Mutating a nanobody against an Alteromonadales immunity protein

The target is an Immunity protein 35 domain-containing protein from Alteromonadales, possibly just one domain of it: MKINAERAFKILGDELDKLSKESGCELGVIYEDTIQTKDGWIFFYNSSEFLITGDPMDSLAGNGPVFISREGDVKVLDSGRDWEEQL

The starting binder is a nanobody (VHH): QVQLVESGGGLVQPGGSLRLSCVASGFSDDPYLMNWFRQAPGKEREFVAGVDTEDGSAYYADSVKGRFTVSRDDAKNTVYLQMNSLKPEDTGVYYCKRPGNTPSDGLWGQGTQVTVSS

Modelled complex:
Amino acid sequence: MKINAERAFKILGDELDKLSKESGCELGVIYEDTIQTKDGWIFFYNSSEFLITGDPMDSLAGNGPVFISREGDVKVLDSGRDWEEQL
Amino acid sequence: QVQLVESGGGLVQPGGSLRLSCVASGFSDDPYLMNWFRQAPGKEREFVAGVDTEDGSAYYADSVKGRFTVSRDDAKNTVYLQMNSLKPEDTGVYYCKRPGNTPSDGLWGQGTQVTVSS
Repeated sequence: MKINAERAFKILGDELDKLSKESGCELGVIYEDTIQTKDGWIFFYNSSEFLITGDPMDSLAGNGPVFISREGDVKVLDSGRDWEEQL
Repeated sequence: QVQLVESGGGLVQPGGSLRLSCVASGFSDDPYLMNWFRQAPGKEREFVAGVDTEDGSAYYADSVKGRFTVSRDDAKNTVYLQMNSLKPEDTGVYYCKRPGNTPSDGLWGQGTQVTVSS
């Protein structure tokens, strides 16, 4: 069954909470960079501090984007490869 | 050609309301997300709210939850942002954006000015 965007954003929030605990910092979505595909959505994120300051020293490494399928499946993508290759 | 045109901005006192429109032309029939952003002078553009045109489901930034509502009219290819209980910090240029297949493929409107001032 397909999920809607509201459900996808709730799933995204849960995933970002998990990633925040692993990284030890607050995370924010870069909504300007969201990619919409026929199979789902790709959300980019970084530390909330970087999103406020723009300072490269605040930017995370290894923060690959989050893919959420229209079926509600979650896959955290590798930042070192093109997202098209991982889907 | 594909275009997004925002309208409905203006000057309003704190506590007032405005309704913004984002009219889309040249789109295919496929469902899409439509996101609203705003940019205050001297600040980075920030996410406000969005809607999925497939079913009208909406999502909101915490700063506007309970005050703003996004809706759609598919017959007019229009997405609306109803803004209630407006505050001076809501002042800015409001843009709609349709995400694309890459960040650079997204489509932005030209923006509409909202000013909340006593």

The site combines target residues in helices (A5, E6, F9, Y31, E32, D33, L51, I52), strands (I35, Q36, W41) and loops (N4, T34, R70). Numbering runs sequentially along each chain and follows no antibody scheme. The nanobody meets the site with all three binding loops, CDR1 to CDR3, and with framework residues F37, F47 and W108. All structures, and all verdicts on whether binding rises, falls or holds, are computed rather than measured.

Trial 1. What do Y32F and L33I do in the binder's CDR1?

Result: Predicted binding is about unchanged, so the starting design remains the running best. Binder position 32 only grazes target Q36, with or without its hydroxyl. I33 keeps leucine's backbone hydrogen bond to Q36 and its packing on target W41, and adds packing on A5 and Q36. Salt bridges also appear from binder R45 to target E32 and from binder D52 to target R70, yet the extra contacts bring no clear benefit.

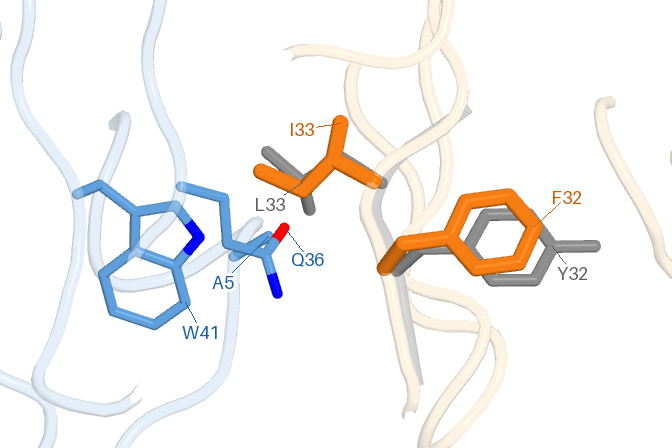
L33I and Y32F near target A5, Q36 and W41, with old side chains gray, new ones orange and target residues blue. In every panel, a dashed line is a polar contact in that particular model; some don't hold up in repeat predictions, and the text doesn't count them.

Trial 2. How does the binder fare with Y59R in CDR2 and G100D in CDR3?

Result: It is a poorer predicted binder. In the running best, Y59 lies against target A5 and F9, and G100 makes a backbone-to-backbone hydrogen bond with target Q36. The variant cannot be placed reliably, so its contacts are unknown. Either a charge on that nonpolar patch or a side chain at the close backbone approach could be responsible.

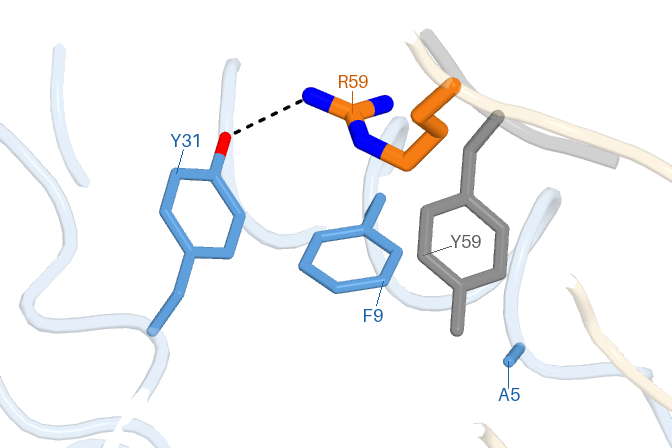
Y59R beside target A5, F9 and Y31.

Trial 3. What if Y59R is paired with K97R in CDR3?

Result: The predicted effect is negative, and no dependable pose emerges. Binder K97 donates a hydrogen bond to the backbone of target E32, which arginine could in principle also do. That casts suspicion on losing the Y59 ring, though neither mutation is tested alone.

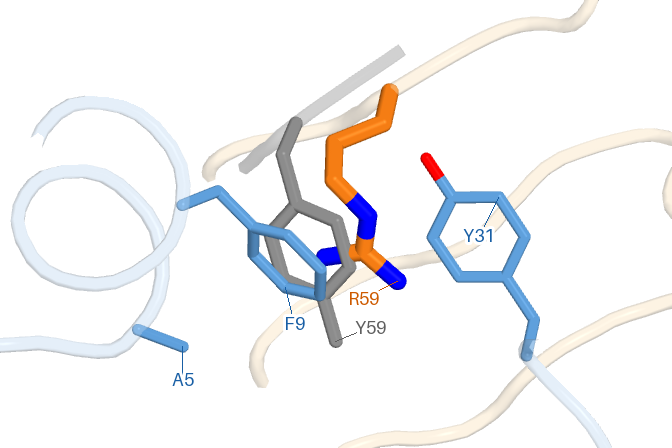
Y59R with target A5, F9 and Y31.

Trial 4. What comes of D52T and Y59D, both in CDR2?

Result: This is a poorer predicted binder, with an uncertain placement. Both original residues rest on target A5. Threonine removes a charge and adds a branch, while a short, charged aspartate seems ill suited to replace tyrosine against target F9.

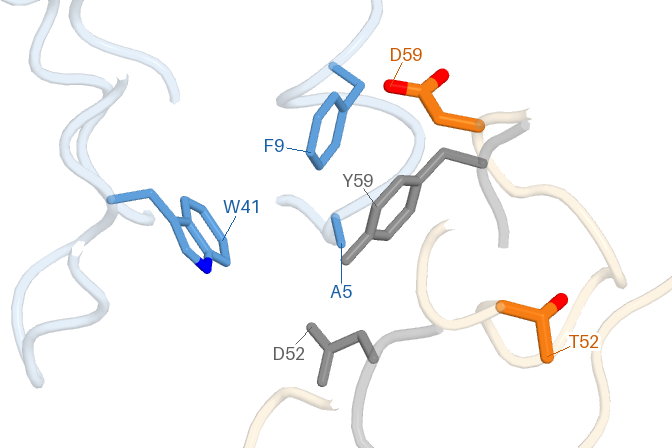
Y59D and D52T laid onto the earlier design's pose, near target A5, F9 and W41.

Trial 5. What happens when Y59R joins G100R?

Result: The predicted effect is negative, and the pose is unresolved. Arginine might seem a match for the target's acidic E32 and D33, but it could crowd the backbone contact that G100 makes. The simultaneous loss of Y59 leaves the cause open.

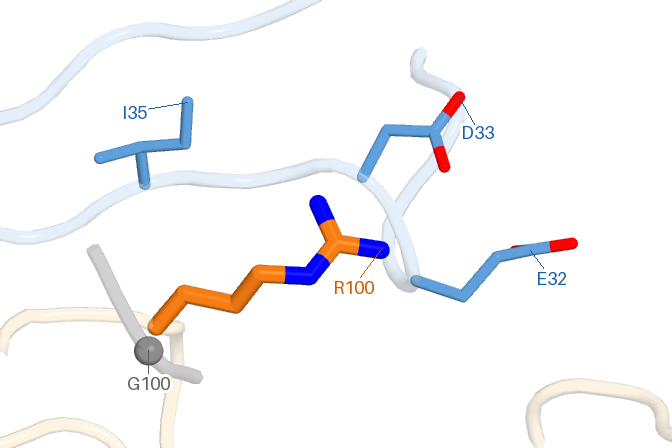
G100R near target E32, D33 and I35.

Trial 6. How do the CDR2 neighbors A58S and Y59W perform?

Result: The predicted effect is roughly neutral, and the starting design stays the running best. W59 covers target A5 and F9 as tyrosine does, suggesting that the patch accepts a larger aromatic ring. Serine, like alanine, only brushes target E6, and binder S57 stops packing on target N4.

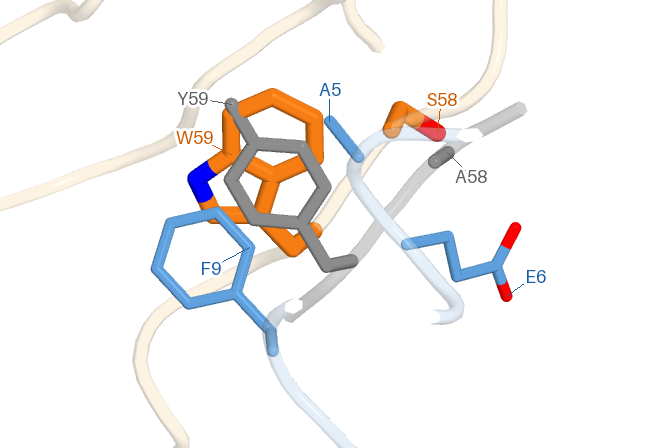
Y59W and A58S beside target A5, E6 and F9.

Trial 7. What follows from Y59Q with P103S in CDR3?

Result: The variant is a poorer predicted binder and has no trustworthy pose. Binder P103 sits against target D33 and I35, and Y59 against A5 and F9. Both rings give way to more flexible polar residues, plausibly weakening the packing in separate parts of the site.

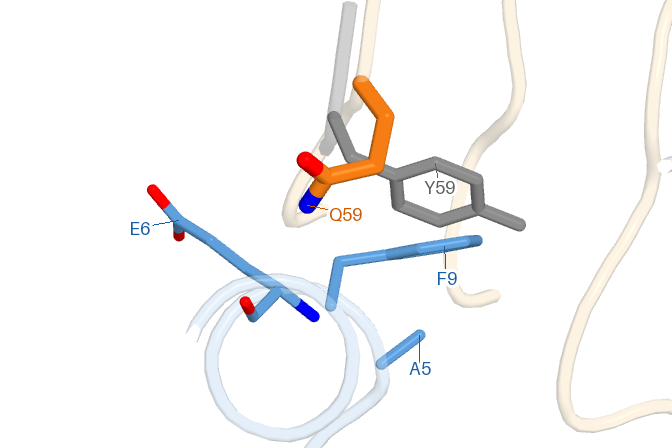
Y59Q beside target A5, E6 and F9.

Trial 8. What is the effect of D55G and Y59F in CDR2?

Result: The predicted effect is negative, with the binder's position left unclear. Glycine removes the side chain of D55, a residue that hydrogen-bonds to target N4. Phenylalanine keeps the ring at 59 but drops the hydroxyl. Either change may matter, so an aromatic residue at 59 is no guarantee on its own.

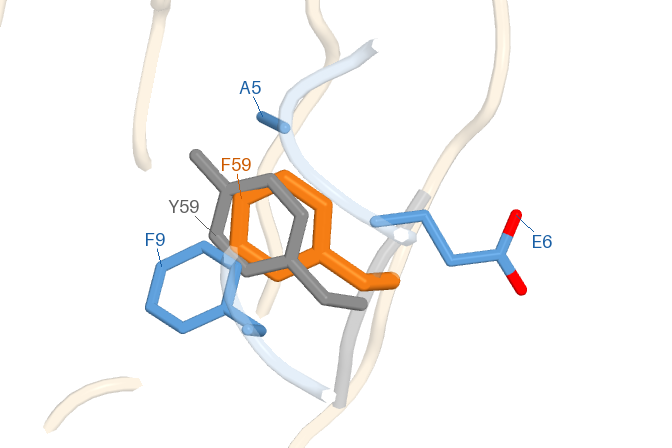
Y59F beside target A5, E6 and F9.

Trial 9. What do G56D in CDR2 and G106R in CDR3 bring?

Result: This is a much better predicted binder and becomes the running best. Neither position touches the target steadily, before or after, but the interface shifts. Binder P99 now packs on target E32 and T34, and G100 gains a backbone-to-backbone hydrogen bond with E32. Binder L33 loses its bond to target Q36 and its packing on W41, and K97 loses its bond to E32. Replacing flexible glycines may favor a different loop shape, though neither mutation can be credited alone.

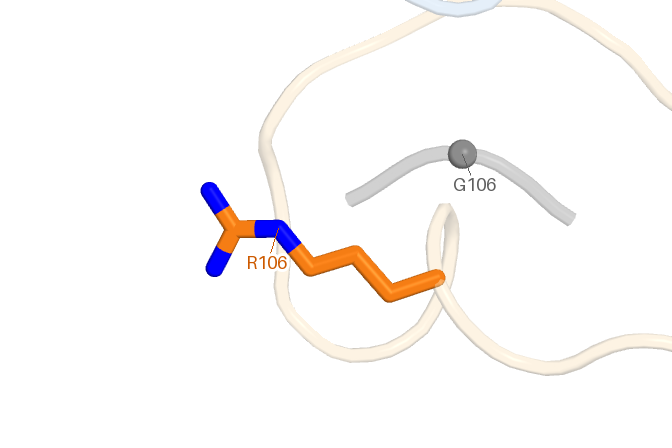
G106R with the two binders superimposed and no target residue near enough to draw.

Trial 10. How does this design respond to S57D and Y59L in CDR2?

Result: The predicted effect is strongly negative, and no reliable pose is found. Binder S57 nestles against target N4 and E6, where aspartate would bring like charges together. Leucine stays nonpolar but lacks the flat face that Y59 offers target A5 and F9. Both are plausible costs.

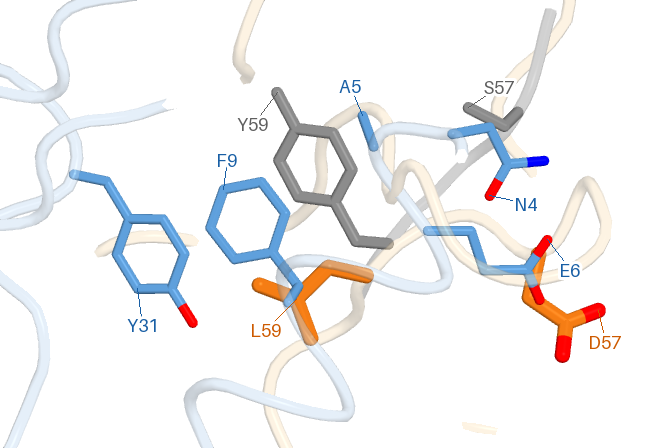
S57D and Y59L laid onto the earlier design's pose, near target N4, A5, E6, F9 and Y31.

Trial 11. What about D30S in CDR1 together with A58G in CDR2?

Result: The variant is a better predicted binder, and both mutations enter the running best. Binder position 30 has no lasting target contact in either form, position 58 still only skims target E6, and S57 loses its packing on target N4. The contacts do not explain the gain, although shedding a negative charge may help against an acidic target.

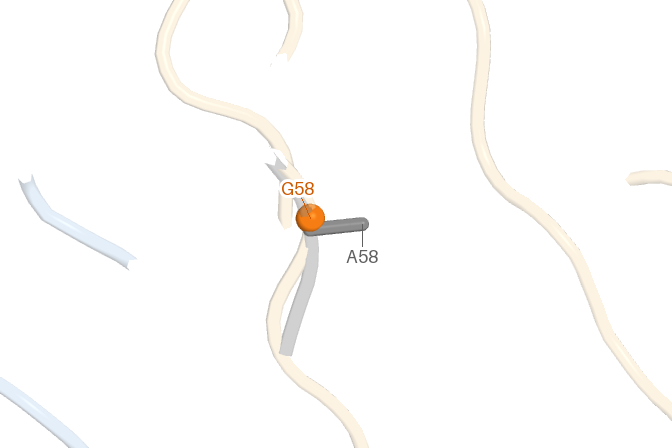
A58G, with no target residue close enough to show.

Trial 12. Where do D52I in CDR2 and G100S in CDR3 lead?

Result: They give a much poorer predicted binder that cannot be positioned with confidence. Binder G100 in the running best pairs its backbone with target E32 and T34, an arrangement that even serine might disturb. Isoleucine also puts branched bulk where D52 meets target A5.

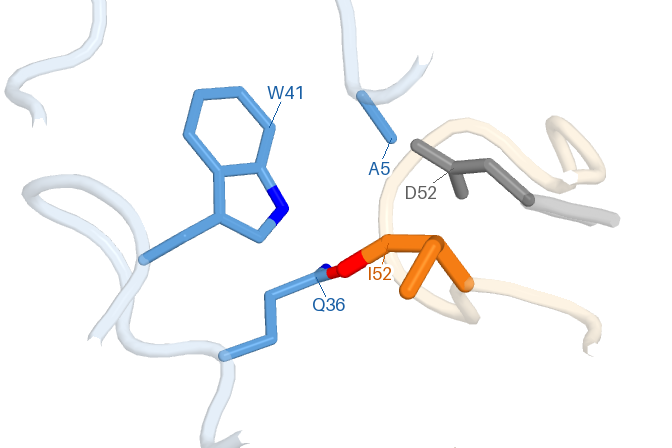
D52I near target A5, Q36 and W41.

Trial 13. What do Y32E and N35D do in CDR1?

Result: The predicted effect is strongly negative, leaving the pose undetermined. Binder Y32 has only marginal contact with target Q36, but N35 hydrogen-bonds to the backbone of target Y31. Aspartate lacks asparagine's donor group and may be unable to keep that bond. Both mutations also add negative charge facing an acidic target.

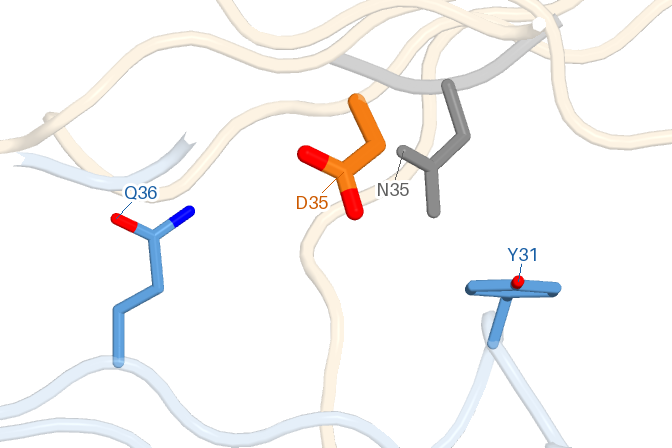
N35D near target Y31 and Q36.

Trial 14. How do D52A in CDR2 and T102D in CDR3 turn out?

Result: This is a better predicted binder and takes over as the running best. Alanine scarcely reaches target A5, on which aspartate packs, and binder position 102 makes no steady contact either way. Removing a charged group from beside a nonpolar surface may help, provided the replacement is small, but the contribution of T102D cannot be separated.

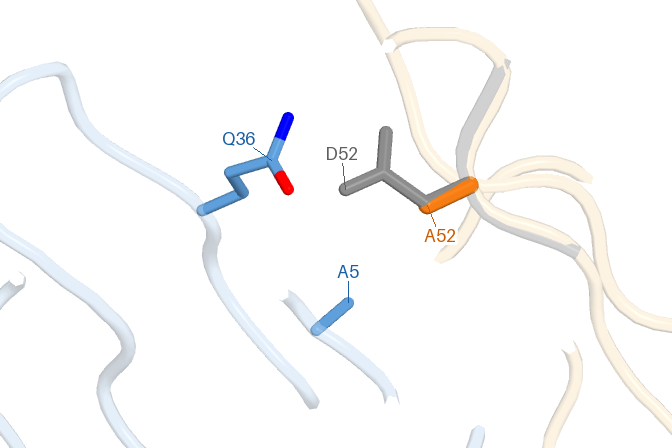
D52A near target A5 and Q36.

Trial 15. What happens with M34I in CDR1 and G58A, which restores the original alanine?

Result: The predicted effect is positive, and both mutations are carried forward. Binder position 34 stays out of steady contact, and 58 remains at the fringe of target E6. Elsewhere, binder P31 gains a backbone hydrogen bond to target Q36 and S57 packs on N4 again, while packing of D55 on N4 and of Y59 on target Y31 is lost. The effect is presumably indirect. Since gains accompany both directions of the swap at 58, the partner mutations may matter more.

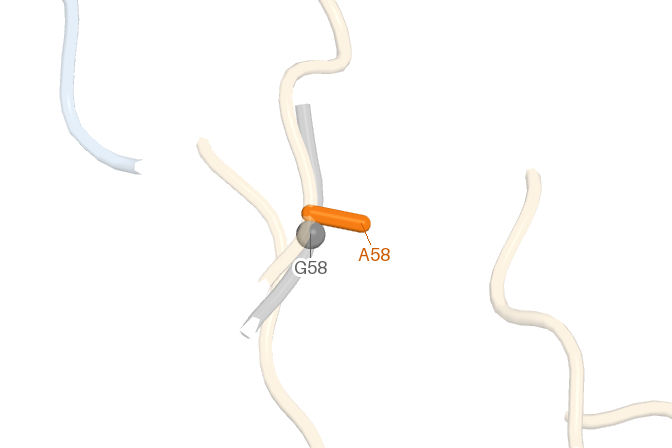
G58A, with no target residue within drawing distance.

Trial 16. What is the outcome of P31G in CDR1 and D55F in CDR2?

Result: The variant is a much poorer predicted binder, without a credible pose. Glycine could still make the backbone bond from binder P31 to target Q36, but may loosen the loop that presents it. Phenylalanine has no polar side-chain group to continue the hydrogen bond from D55 to target N4.

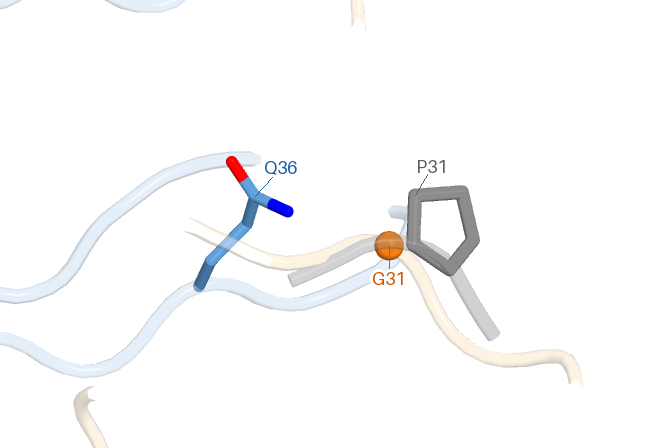
P31G laid onto the earlier design's pose, beside target Q36.

Trial 17. What do A52E and S57R do in CDR2?

Result: The predicted effect is strongly negative. Binder E52 gains a hydrogen bond to target Q36 and a salt bridge with R70, but binder E54 loses its own bridge to R70. R57 packs on target E6, without serine's bond to the E6 backbone or its contact with N4. Binder L33 regains its bond to Q36 and packing on W41, and D55 packs on N4, while P31 and N35 lose their hydrogen bonds. The longer side chains seem to displace a better arrangement.

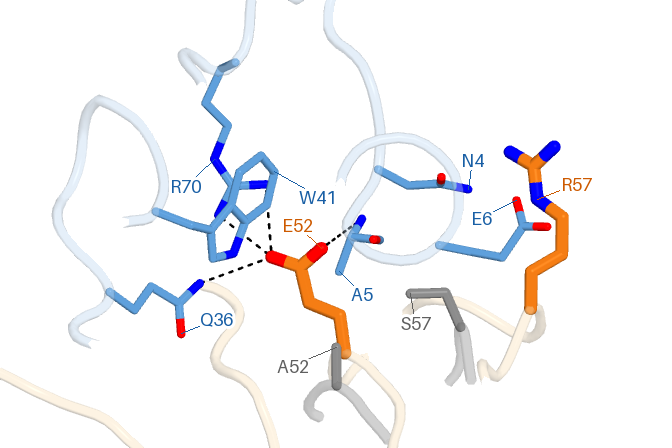
S57R and A52E among target N4, A5, E6, Q36, W41 and R70.

The best design overall comes from trial 15 and carries D30S, M34I, D52A, G56D, T102D and G106R. It is a much better predicted binder than the start, with a confidently modelled interface: QVQLVESGGGLVQPGGSLRLSCVASGFSDSPYLINWFRQAPGKEREFVAGVATEDDSAYYADSVKGRFTVSRDDAKNTVYLQMNSLKPEDTGVYYCKRPGNDPSDRLWGQGTQVTVSS

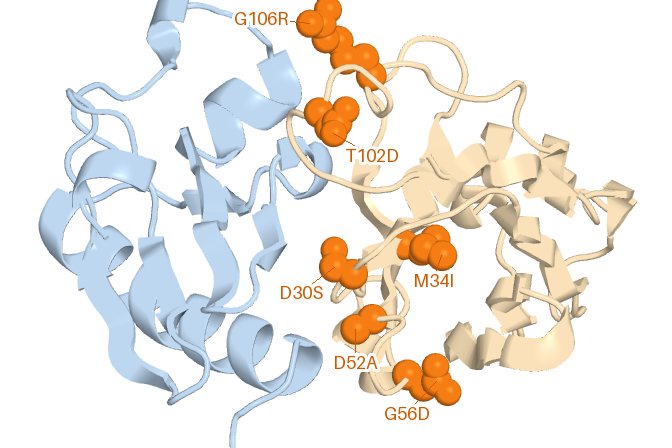
The whole final complex, with the target pale blue, the binder pale orange and side chains that differ from the start as orange spheres.

What does this target want from a binder? The predictions favor aromatic packing from binder F37 on target Y31 and E32, F47 on Y31, and Y59 on F9, with tryptophan apparently tolerated at 59. They also favor a close CDR3 approach, with P99 against target E32 and T34 and a glycine at 100 bonding to their backbones. In CDR1, the P31 backbone bonds to target Q36, L33 packs on it, and the N35 amide bonds to the target Y31 backbone. CDR2 supplies an acidic E54 for target R70, D55 for N4 and a small, polar S57 for N4 and E6, with alanine favored at 52.

Because every trial changes a pair of residues, the cautions are inferences. The predictions argue against nonaromatic residues at binder position 59, any side chain at 100, bulk at 52, charge at 57, and giving up N35 or D55. Extra salt bridges alone promise little, and the predicted gains come mostly with mutations at positions that make little or no direct contact with the target.